The target, 7,8-dihydroneopterin aldolase: MGMIRINNLRFHTFNGVLPEERRNGQQLGLDIAIKYPIETKVQHDDVHETINYAAVRNVVDEFVTTHSYKLIESLANHLLQTLLTSFPAADAINIKIRKYSVPMPGIFDDVEIEVEGTPNGK

The starting minibinder, 86 residues long: MTPEEKARAFLGGEYEDFLPIFEQASRMFLKGLSEDEIRDVLEEVLAEFAEQVEEGRVSKDNGFNYLTSVAFLKIWEVRDELRRAQ

Here is the predicted structure of the unmutated complex.
């Protein structure tokens, strides 16, 4: 069993509860992790035998740039469902979304939301 | 047999699971194409897949993912052609 990862994919998005966030936008960081049996499925050095990470990136890019939500939890949930329906050969998909500019007191690097799902329940 | 018939024979019920994926990807990437034009893209995808099956490049237990991957690459090729024509 293997993992296909896209680490720290960055977008400038106009998501947020606050009008200032929606007006000015903010940077999000995304981690996408896809569980896939690479060692048994990729037999002919053929891109069609794997889950093509360029395909995954294009779906994420199109979704994030064409959808806007108040909550990054909503963004995460809807993106997860979109990826699960687009790549049902995945054993599991995990999404982390980081928000770097959070208007609350404290010293921290980011707030991170993580969601995970499977196309087929066991 | 037509390419669609060959794909259905190879995949069985997984062929029916593929069709909604193709429809969703087409709505996402091929905005502005007619239903007939999207059907032409599907026919090209199925023809390529059927050829790969006949050449022995598709494992039976990975056919569904293989077809899905062929479909996405063809969809992006068409999307890129549409963008160049604008």
């Amino acid at each position: 069993m293997g993992m296909i990862r896209i680490n720290n994919l960055r977008f400038h998005t106009f998501n947020g509860v606050l009008p200032e966030e929606r007006r000015n936008g903010q940077q999000l960081g995304l981690d996408i992790a896809i569980k896939y049996p690479i060692e048994t499925k990729v037999q002919h050095d053929d891109v069609h035998e794997t889950i093509n990470y360029a395909a995954v990136r294009n779906v994420v890019d199109e979704f994030v740039t064409t959808h806007s939500y108040k909550l990054i939890e909503s963004l995460a949930n809807h993106l997860l469902q979109t990826l699960l329906t687009s790549f049902p050969a995945a054993d599991a998909i995990n999404i982390k979304i980081r928000k770097y500019s959070v208007p609350m007191p404290g010293i921290f690097d980011d707030v991170e939301i993580e969601v995970e799902g499977t196309p087929n329940g066991k | 047999m037509t390419p669609e018939e060959k794909a259905r024979a190879f995949l069985g019920g997984e062929y029916e699971d593929f069709l909604p994926i193709f429809e969703q990807a087409s709505r996402m990437f091929l905005k502005g194409l007619s239903e007939d034009e999207i059907r032409d893209v599907l026919e090209e995808v199925l023809a390529e897949f059927a050829e790969q099956v006949e050449e022995g490049r598709v494992s039976k237990d990975n056919g569904f993912n293989y077809l899905t991957s062929v479909a996405f690459l063809k969809i992006w090729e068409v999307r890129d052609e549409l963008r160049r024509a604008q």

The site on the target has a polar side, made of the strand residue Y36 and the helical and loop segments from K41 to N52. Beside it lie a helix carrying A55, N58, V59 and E62, and a stretch from T82 to A89 where another helix runs into a loop. The binder meets this surface with helix 2, helix 4 and neighboring loops. All the complexes here are modeled, so both structures and binding outcomes are predictions rather than measurements.

Each design makes one change to the parent sequence, meaning the best so far, and is compared with it.

## Design 1: N65Q

Per the run, N65Q appears neutral for predicted binding and is not kept. On binder helix 4, N65 hydrogen bonds to the target's Y36 and T50 backbone. The longer glutamine gives up the Y36 bond but keeps the other and adds packing against the target's T50 and I51, which may even things out.

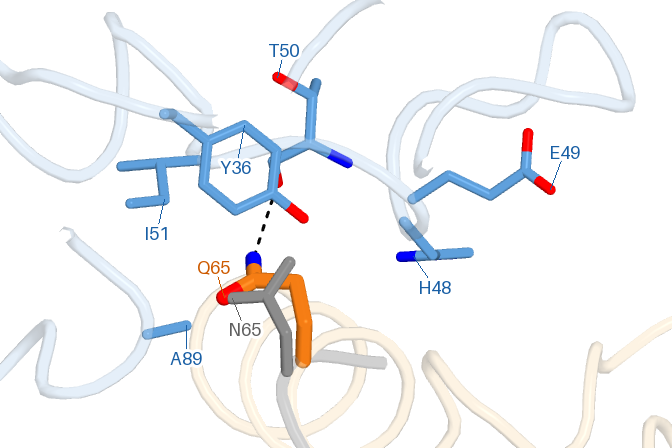
N65Q, with the old side chain in gray, the new one in orange, and target residues including Y36, T50 and I51 in blue. Only one of the repeated predictions is pictured each time, with dashes for its possible hydrogen bonds; some don't hold up in repeat predictions, and the text doesn't count them.

## Design 2: D61E

Following D61E, the binder is predicted to bind more weakly. In a binder loop, D61 holds the target's K41 through a backbone hydrogen bond and a salt bridge. Glutamate keeps both, so the local contacts don't explain the drop, although the binder's Q24 loses its bond to the target's T85.

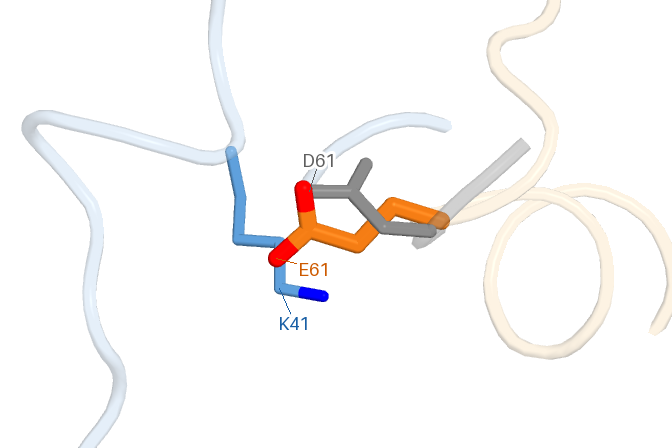
D61E beside the target's K41.

## Design 3: D61Q

Taken on its own, D61Q appears to disfavor modeled binding. Glutamine preserves the backbone bond to the target's K41 but has no charge for the salt bridge, and a few contacts elsewhere disappear. Since glutamate also falls short, aspartate's short reach may matter along with its charge.

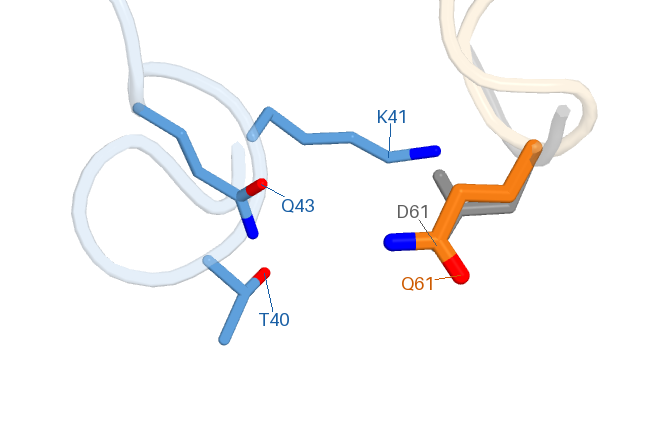
D61Q near the target's T40, K41 and Q43.

## Design 4: M28R

The run predicts that M28R compromises binding. On binder helix 2, M28 rests against the target's V59 and E62. Arginine trades that packing for a hydrogen bond to the target's T82, and the binder's K31 loses its salt bridge to E62. A flexible, nonpolar side chain probably suits the surface around the valine better.

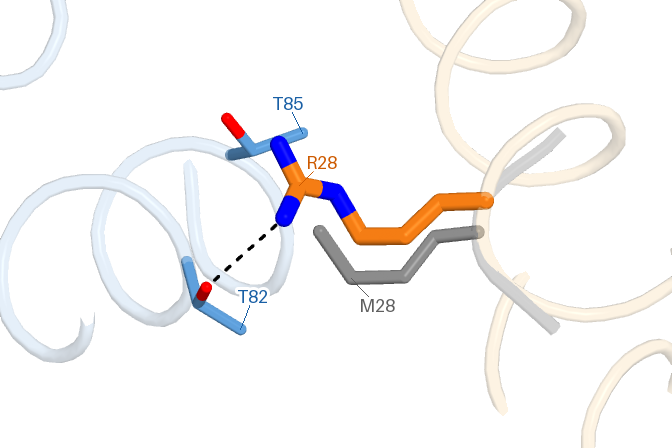
M28R near the target's T82 and T85, with the old binder overlaid on the new pose.

## Design 5: E48K

Following E48K, the binder is expected to bind about as strongly as before, and the parent sequence stands. At this position on binder helix 3, neither residue makes lasting contact with the target, which likely explains why reversing the charge matters so little.

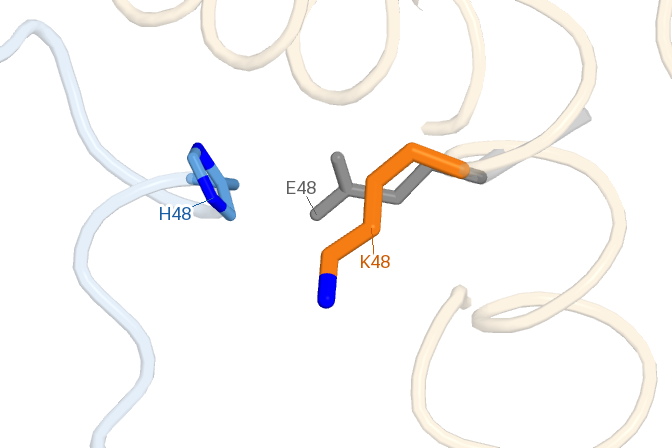
The binder's E48K shown with the target's H48.

## Design 6: N62R

On its own, N62R appears to disfavor predicted binding severely. The binder's loop residue N62 hydrogen bonds to the target's Y36 and E49 backbone while leaning on K41. With arginine, the binder cannot be placed reliably. A long, charged side chain may be unable to stand in for the compact amide.

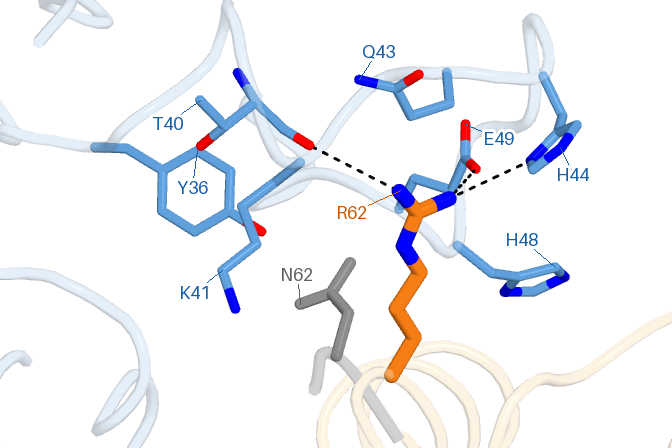
N62R among target residues including Y36, K41 and E49.

## Design 7: K31R

Per the run, K31R appears neutral for computed binding and is left behind. K31, in a binder loop, forms a salt bridge with the target's E62, whereas arginine only grazes that residue and the target's T66. The binder's R79 pairs with E62 instead, perhaps making up the loss.

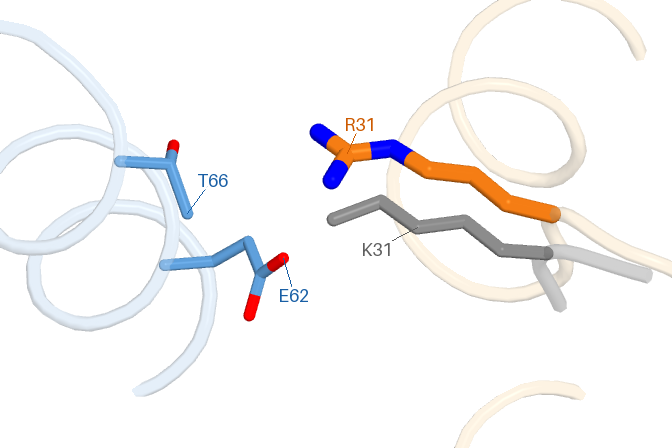
K31R beside the target's E62 and T66.

## Design 8: Y66I

Following Y66I, the binder is predicted to bind far more weakly. From binder helix 4, Y66 lies against the target's D46, H48 and E49 and hydrogen bonds to D46. The variant has no trustworthy pose to inspect, but isoleucine lacks both the broad ring and the hydroxyl, a plausible reason for the loss.

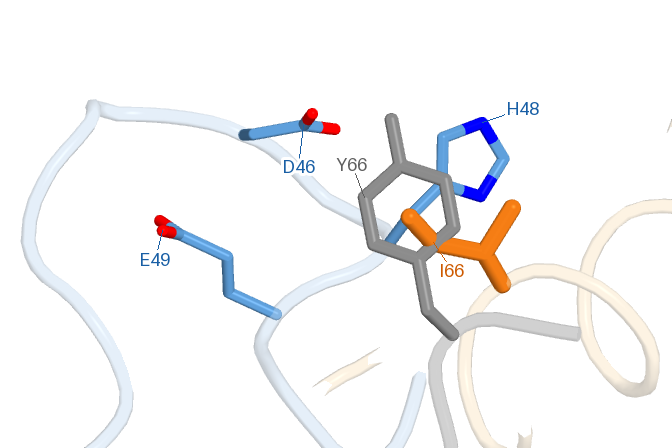
Y66I with the target's D46, H48 and E49.

## Design 9: F29D

Taken alone, F29D appears to weaken modeled binding. F29, on binder helix 2, covers the target's N58, V59 and E62. With aspartate the binder's placement is uncertain. Removing a large nonpolar surface and putting a negative charge near a glutamate are both likely costs.

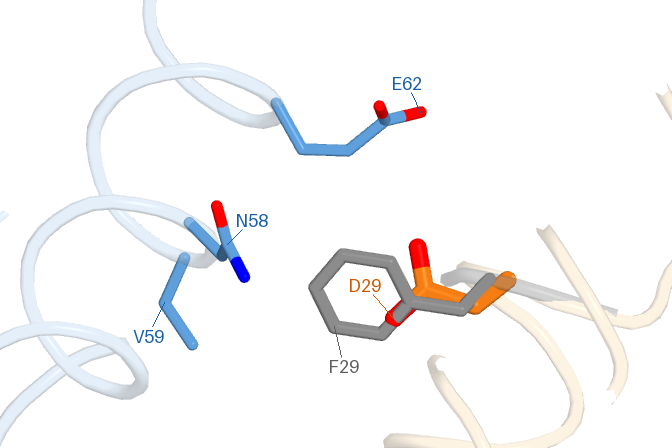
F29D overlaid on the earlier design's pose, with the target's N58, V59 and E62.

## Design 10: E48I

The run predicts that E48I is neutral, so glutamate stays. Like lysine before it, isoleucine finds no steady partner on the target. Acidic, basic and nonpolar residues all fare alike, suggesting that this helix 3 position contributes little to the interface.

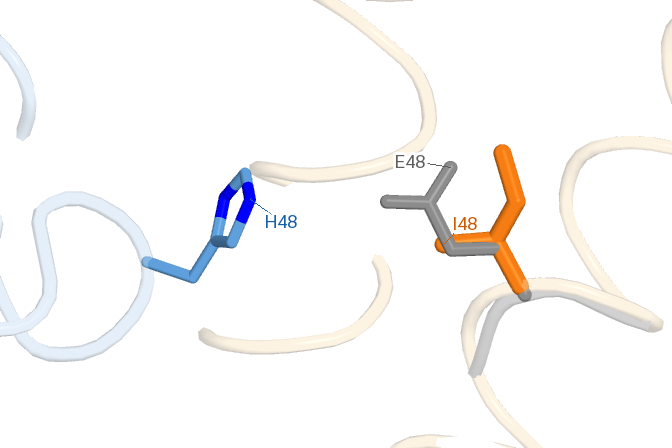
The binder's E48I shown with the target's H48.

## Design 11: W76L

Following W76L, the binder is predicted to bind far more strongly, and this becomes the parent sequence. On binder helix 4, tryptophan touches the target's A54, A55 and N58, while leucine touches only the latter two. The binder's F72 now reaches A55, and its R79 hydrogen bonds to N58. The smaller hydrophobic side chain may let its neighbors settle against the target helix.

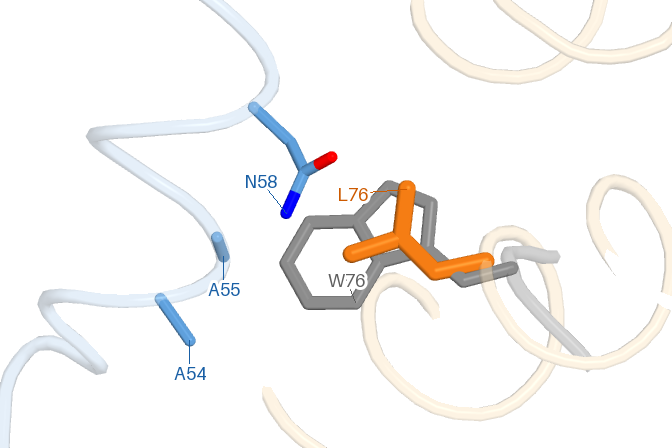
W76L facing the target's A54, A55 and N58.

## Design 12: D17L

On its own, D17L appears binding-neutral in the prediction and is not carried forward. Neither aspartate nor leucine steadily engages the target from this spot on binder helix 2, so the extra hydrophobic surface presumably has nothing to cover.

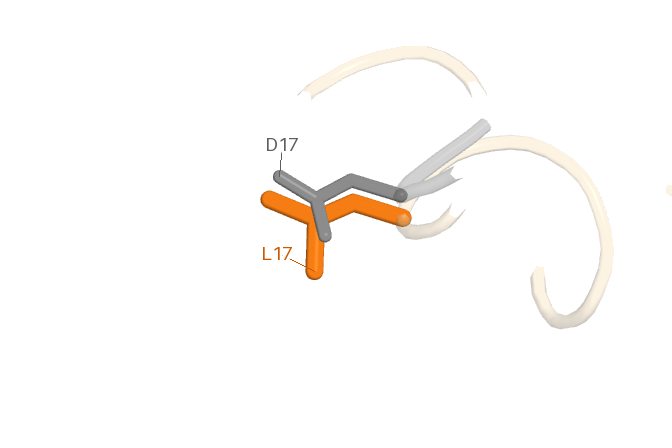
D17L, with no target residue near enough to be drawn.

## Design 13: Y66N

Per the run, Y66N appears to compromise predicted binding. Asparagine still touches the target's H48 but loses the hydrogen bond to D46 and the packing against D46 and E49. Together with Y66I, this suggests that neither a small polar group nor a nonpolar one can replace tyrosine's ring and hydroxyl.

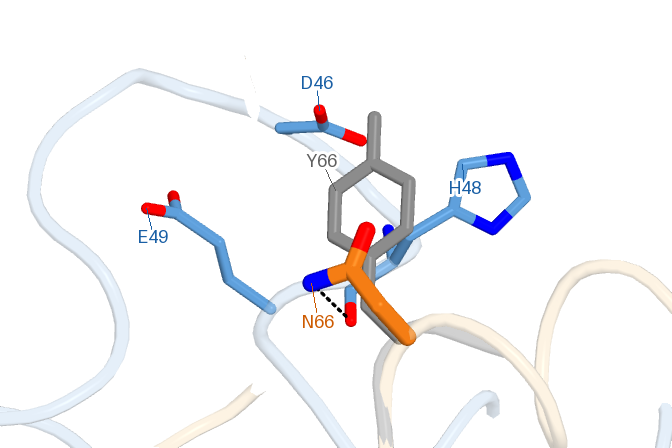
Y66N with the target's D46, H48 and E49.

## Design 14: F64L

Following F64L, the binder is expected to bind more strongly, and the change joins W76L in the parent sequence. On binder helix 4, phenylalanine presses against the target's P88, which leucine only brushes. No new contact explains the gain, though less bulk may fit more easily beside the rigid proline.

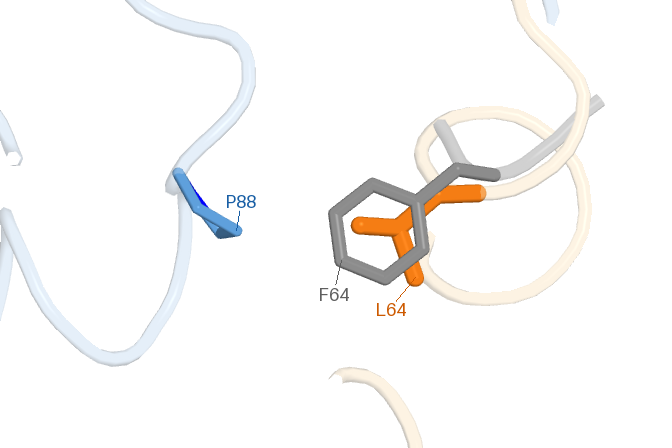
F64L next to the target's P88.

## Design 15: N65Y

Taken on its own, N65Y appears to disfavor computed binding. Tyrosine lies against the target's P88 and A89 but forfeits the hydrogen bonds to Y36 and the T50 backbone. The binder's D61 also lets go of the target's K41, and its N62 loses the bond to Y36. Unlike glutamine, the ring seems to disrupt much of this polar network.

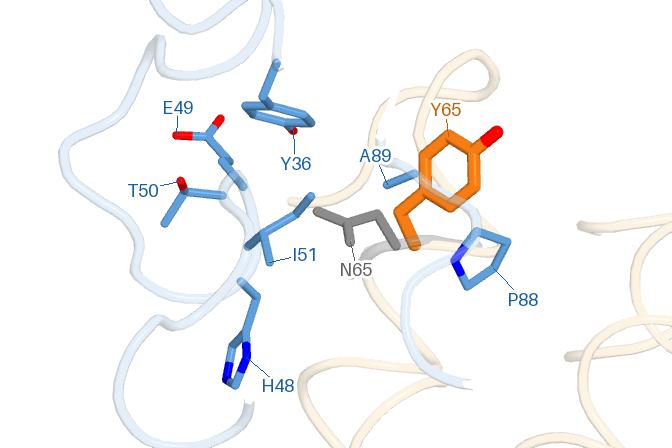
N65Y among target residues including Y36, T50, P88 and A89.

## Design 16: N62Y

The run predicts that N62Y compromises binding badly. Tyrosine keeps contact with the target's K41 but bonds to neither Y36 nor the E49 backbone, and the binder's N65 loses its own bond to Y36. Packing alone is apparently a poor substitute for an amide that can both donate and accept hydrogen bonds.

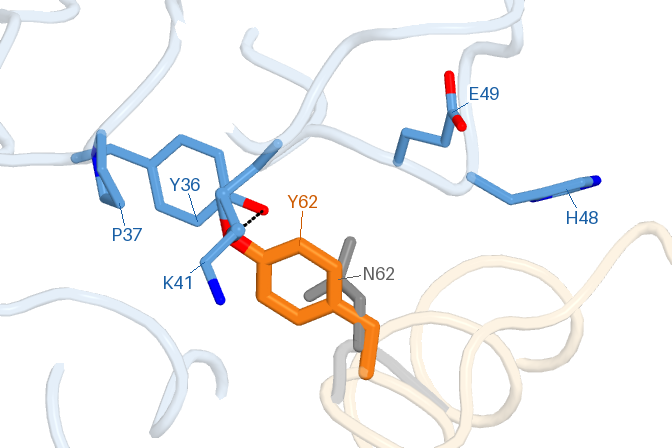
N62Y among target residues including Y36, K41 and E49.

## Design 17: L76K

Following L76K, the binder is predicted to bind far more weakly. Leucine sits against the target's N58, while lysine hardly reaches it, and the binder's R79 swaps its bond to N58 for a salt bridge with the target's E62. Being slimmer than tryptophan is seemingly not enough, and the position probably needs to stay nonpolar too.

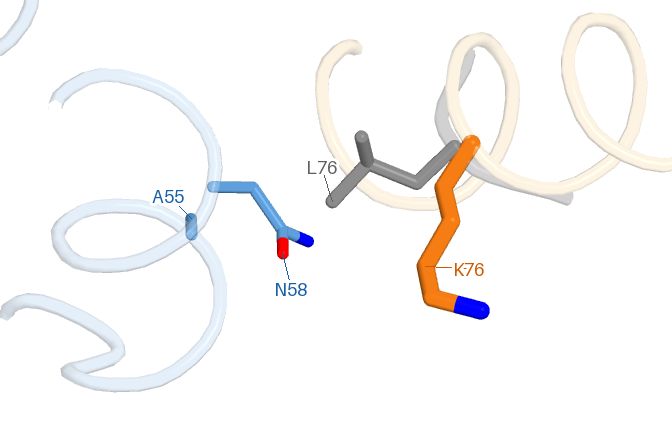
L76K facing the target's A55 and N58.

## Design 18: I21A

Taken alone, I21A appears to favor modeled binding, and it enters the parent sequence. On binder helix 2, alanine touches the target's S86 and P88 just as isoleucine does. Now the binder's D17 also reaches P88, and its Q24 packs against the target's T82 and bonds to that residue's backbone. Trimming the side chain may let the helix sit closer.

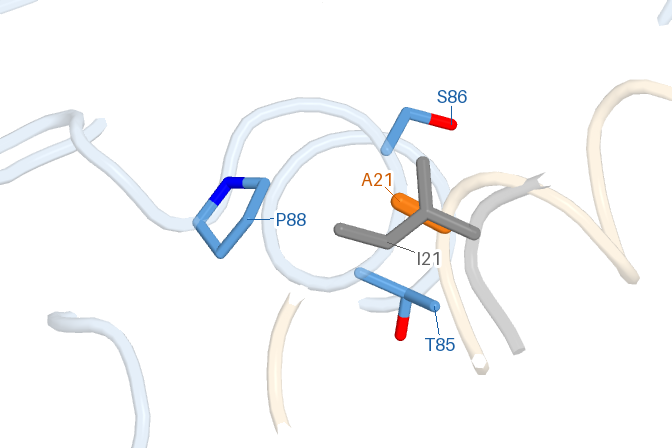
I21A beside the target's T85, S86 and P88.

## Design 19: N62W

Per the run, N62W appears to compromise predicted binding. Tryptophan rests on the target's K41 and E49 but makes neither of asparagine's hydrogen bonds. The binder's D61 loses its salt bridge, and its Y66 comes away from the target's D46. As with arginine and tyrosine, a large side chain seems ill suited to this polar spot.

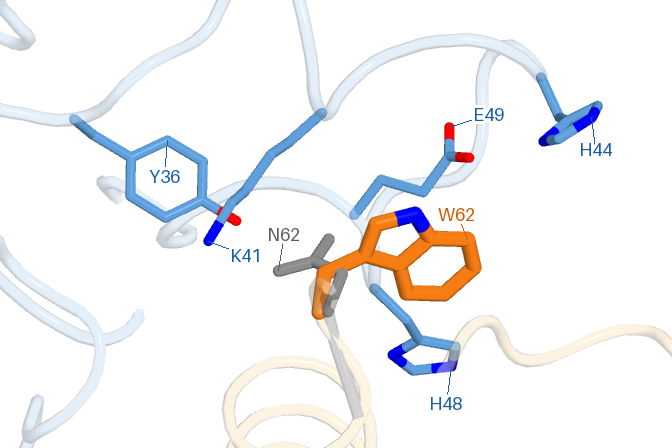
N62W among target residues including Y36, K41 and E49.

## What this target wants

The best design overall carries I21A, F64L and W76L. Its interface is modeled with confidence, and it is predicted to bind far better than the start.

Its sequence: MTPEEKARAFLGGEYEDFLPAFEQASRMFLKGLSEDEIRDVLEEVLAEFAEQVEEGRVSKDNGLNYLTSVAFLKILEVRDELRRAQ

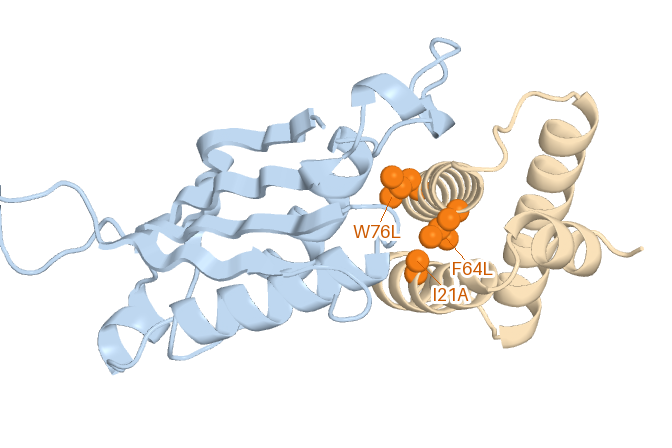
The whole final complex, with the target in pale blue, the binder in pale orange, and the side chains from I21A, F64L and W76L as orange spheres.

On the polar side of the site, the predictions favor closely matched hydrogen bonding. The binder's D61 pairs with the target's K41, its N62 and N65 bond to the target's Y36 and nearby backbone, and its Y66 spans the target's D46 and H48. Among the substitutions tried at these positions, only glutamine at 65 is tolerated.

Across the rest of the site, they favor nonpolar side chains of suitable size. That means keeping the binder's M28 and F29 over the target's V59, with leucine at 76 against the target's N58, and alanine at 21 and leucine at 64 beside its P88. Binder position 31 accepts lysine or arginine, and the changes tried at 17 and 48 make little difference.

The predictions argue against adding charge at binder positions 28, 29 and 76, putting large side chains at 62 and 65, or removing the tyrosine at 66. They also caution against extra bulk at 21, 64 and 76, where the smaller nonpolar residue fares better each time.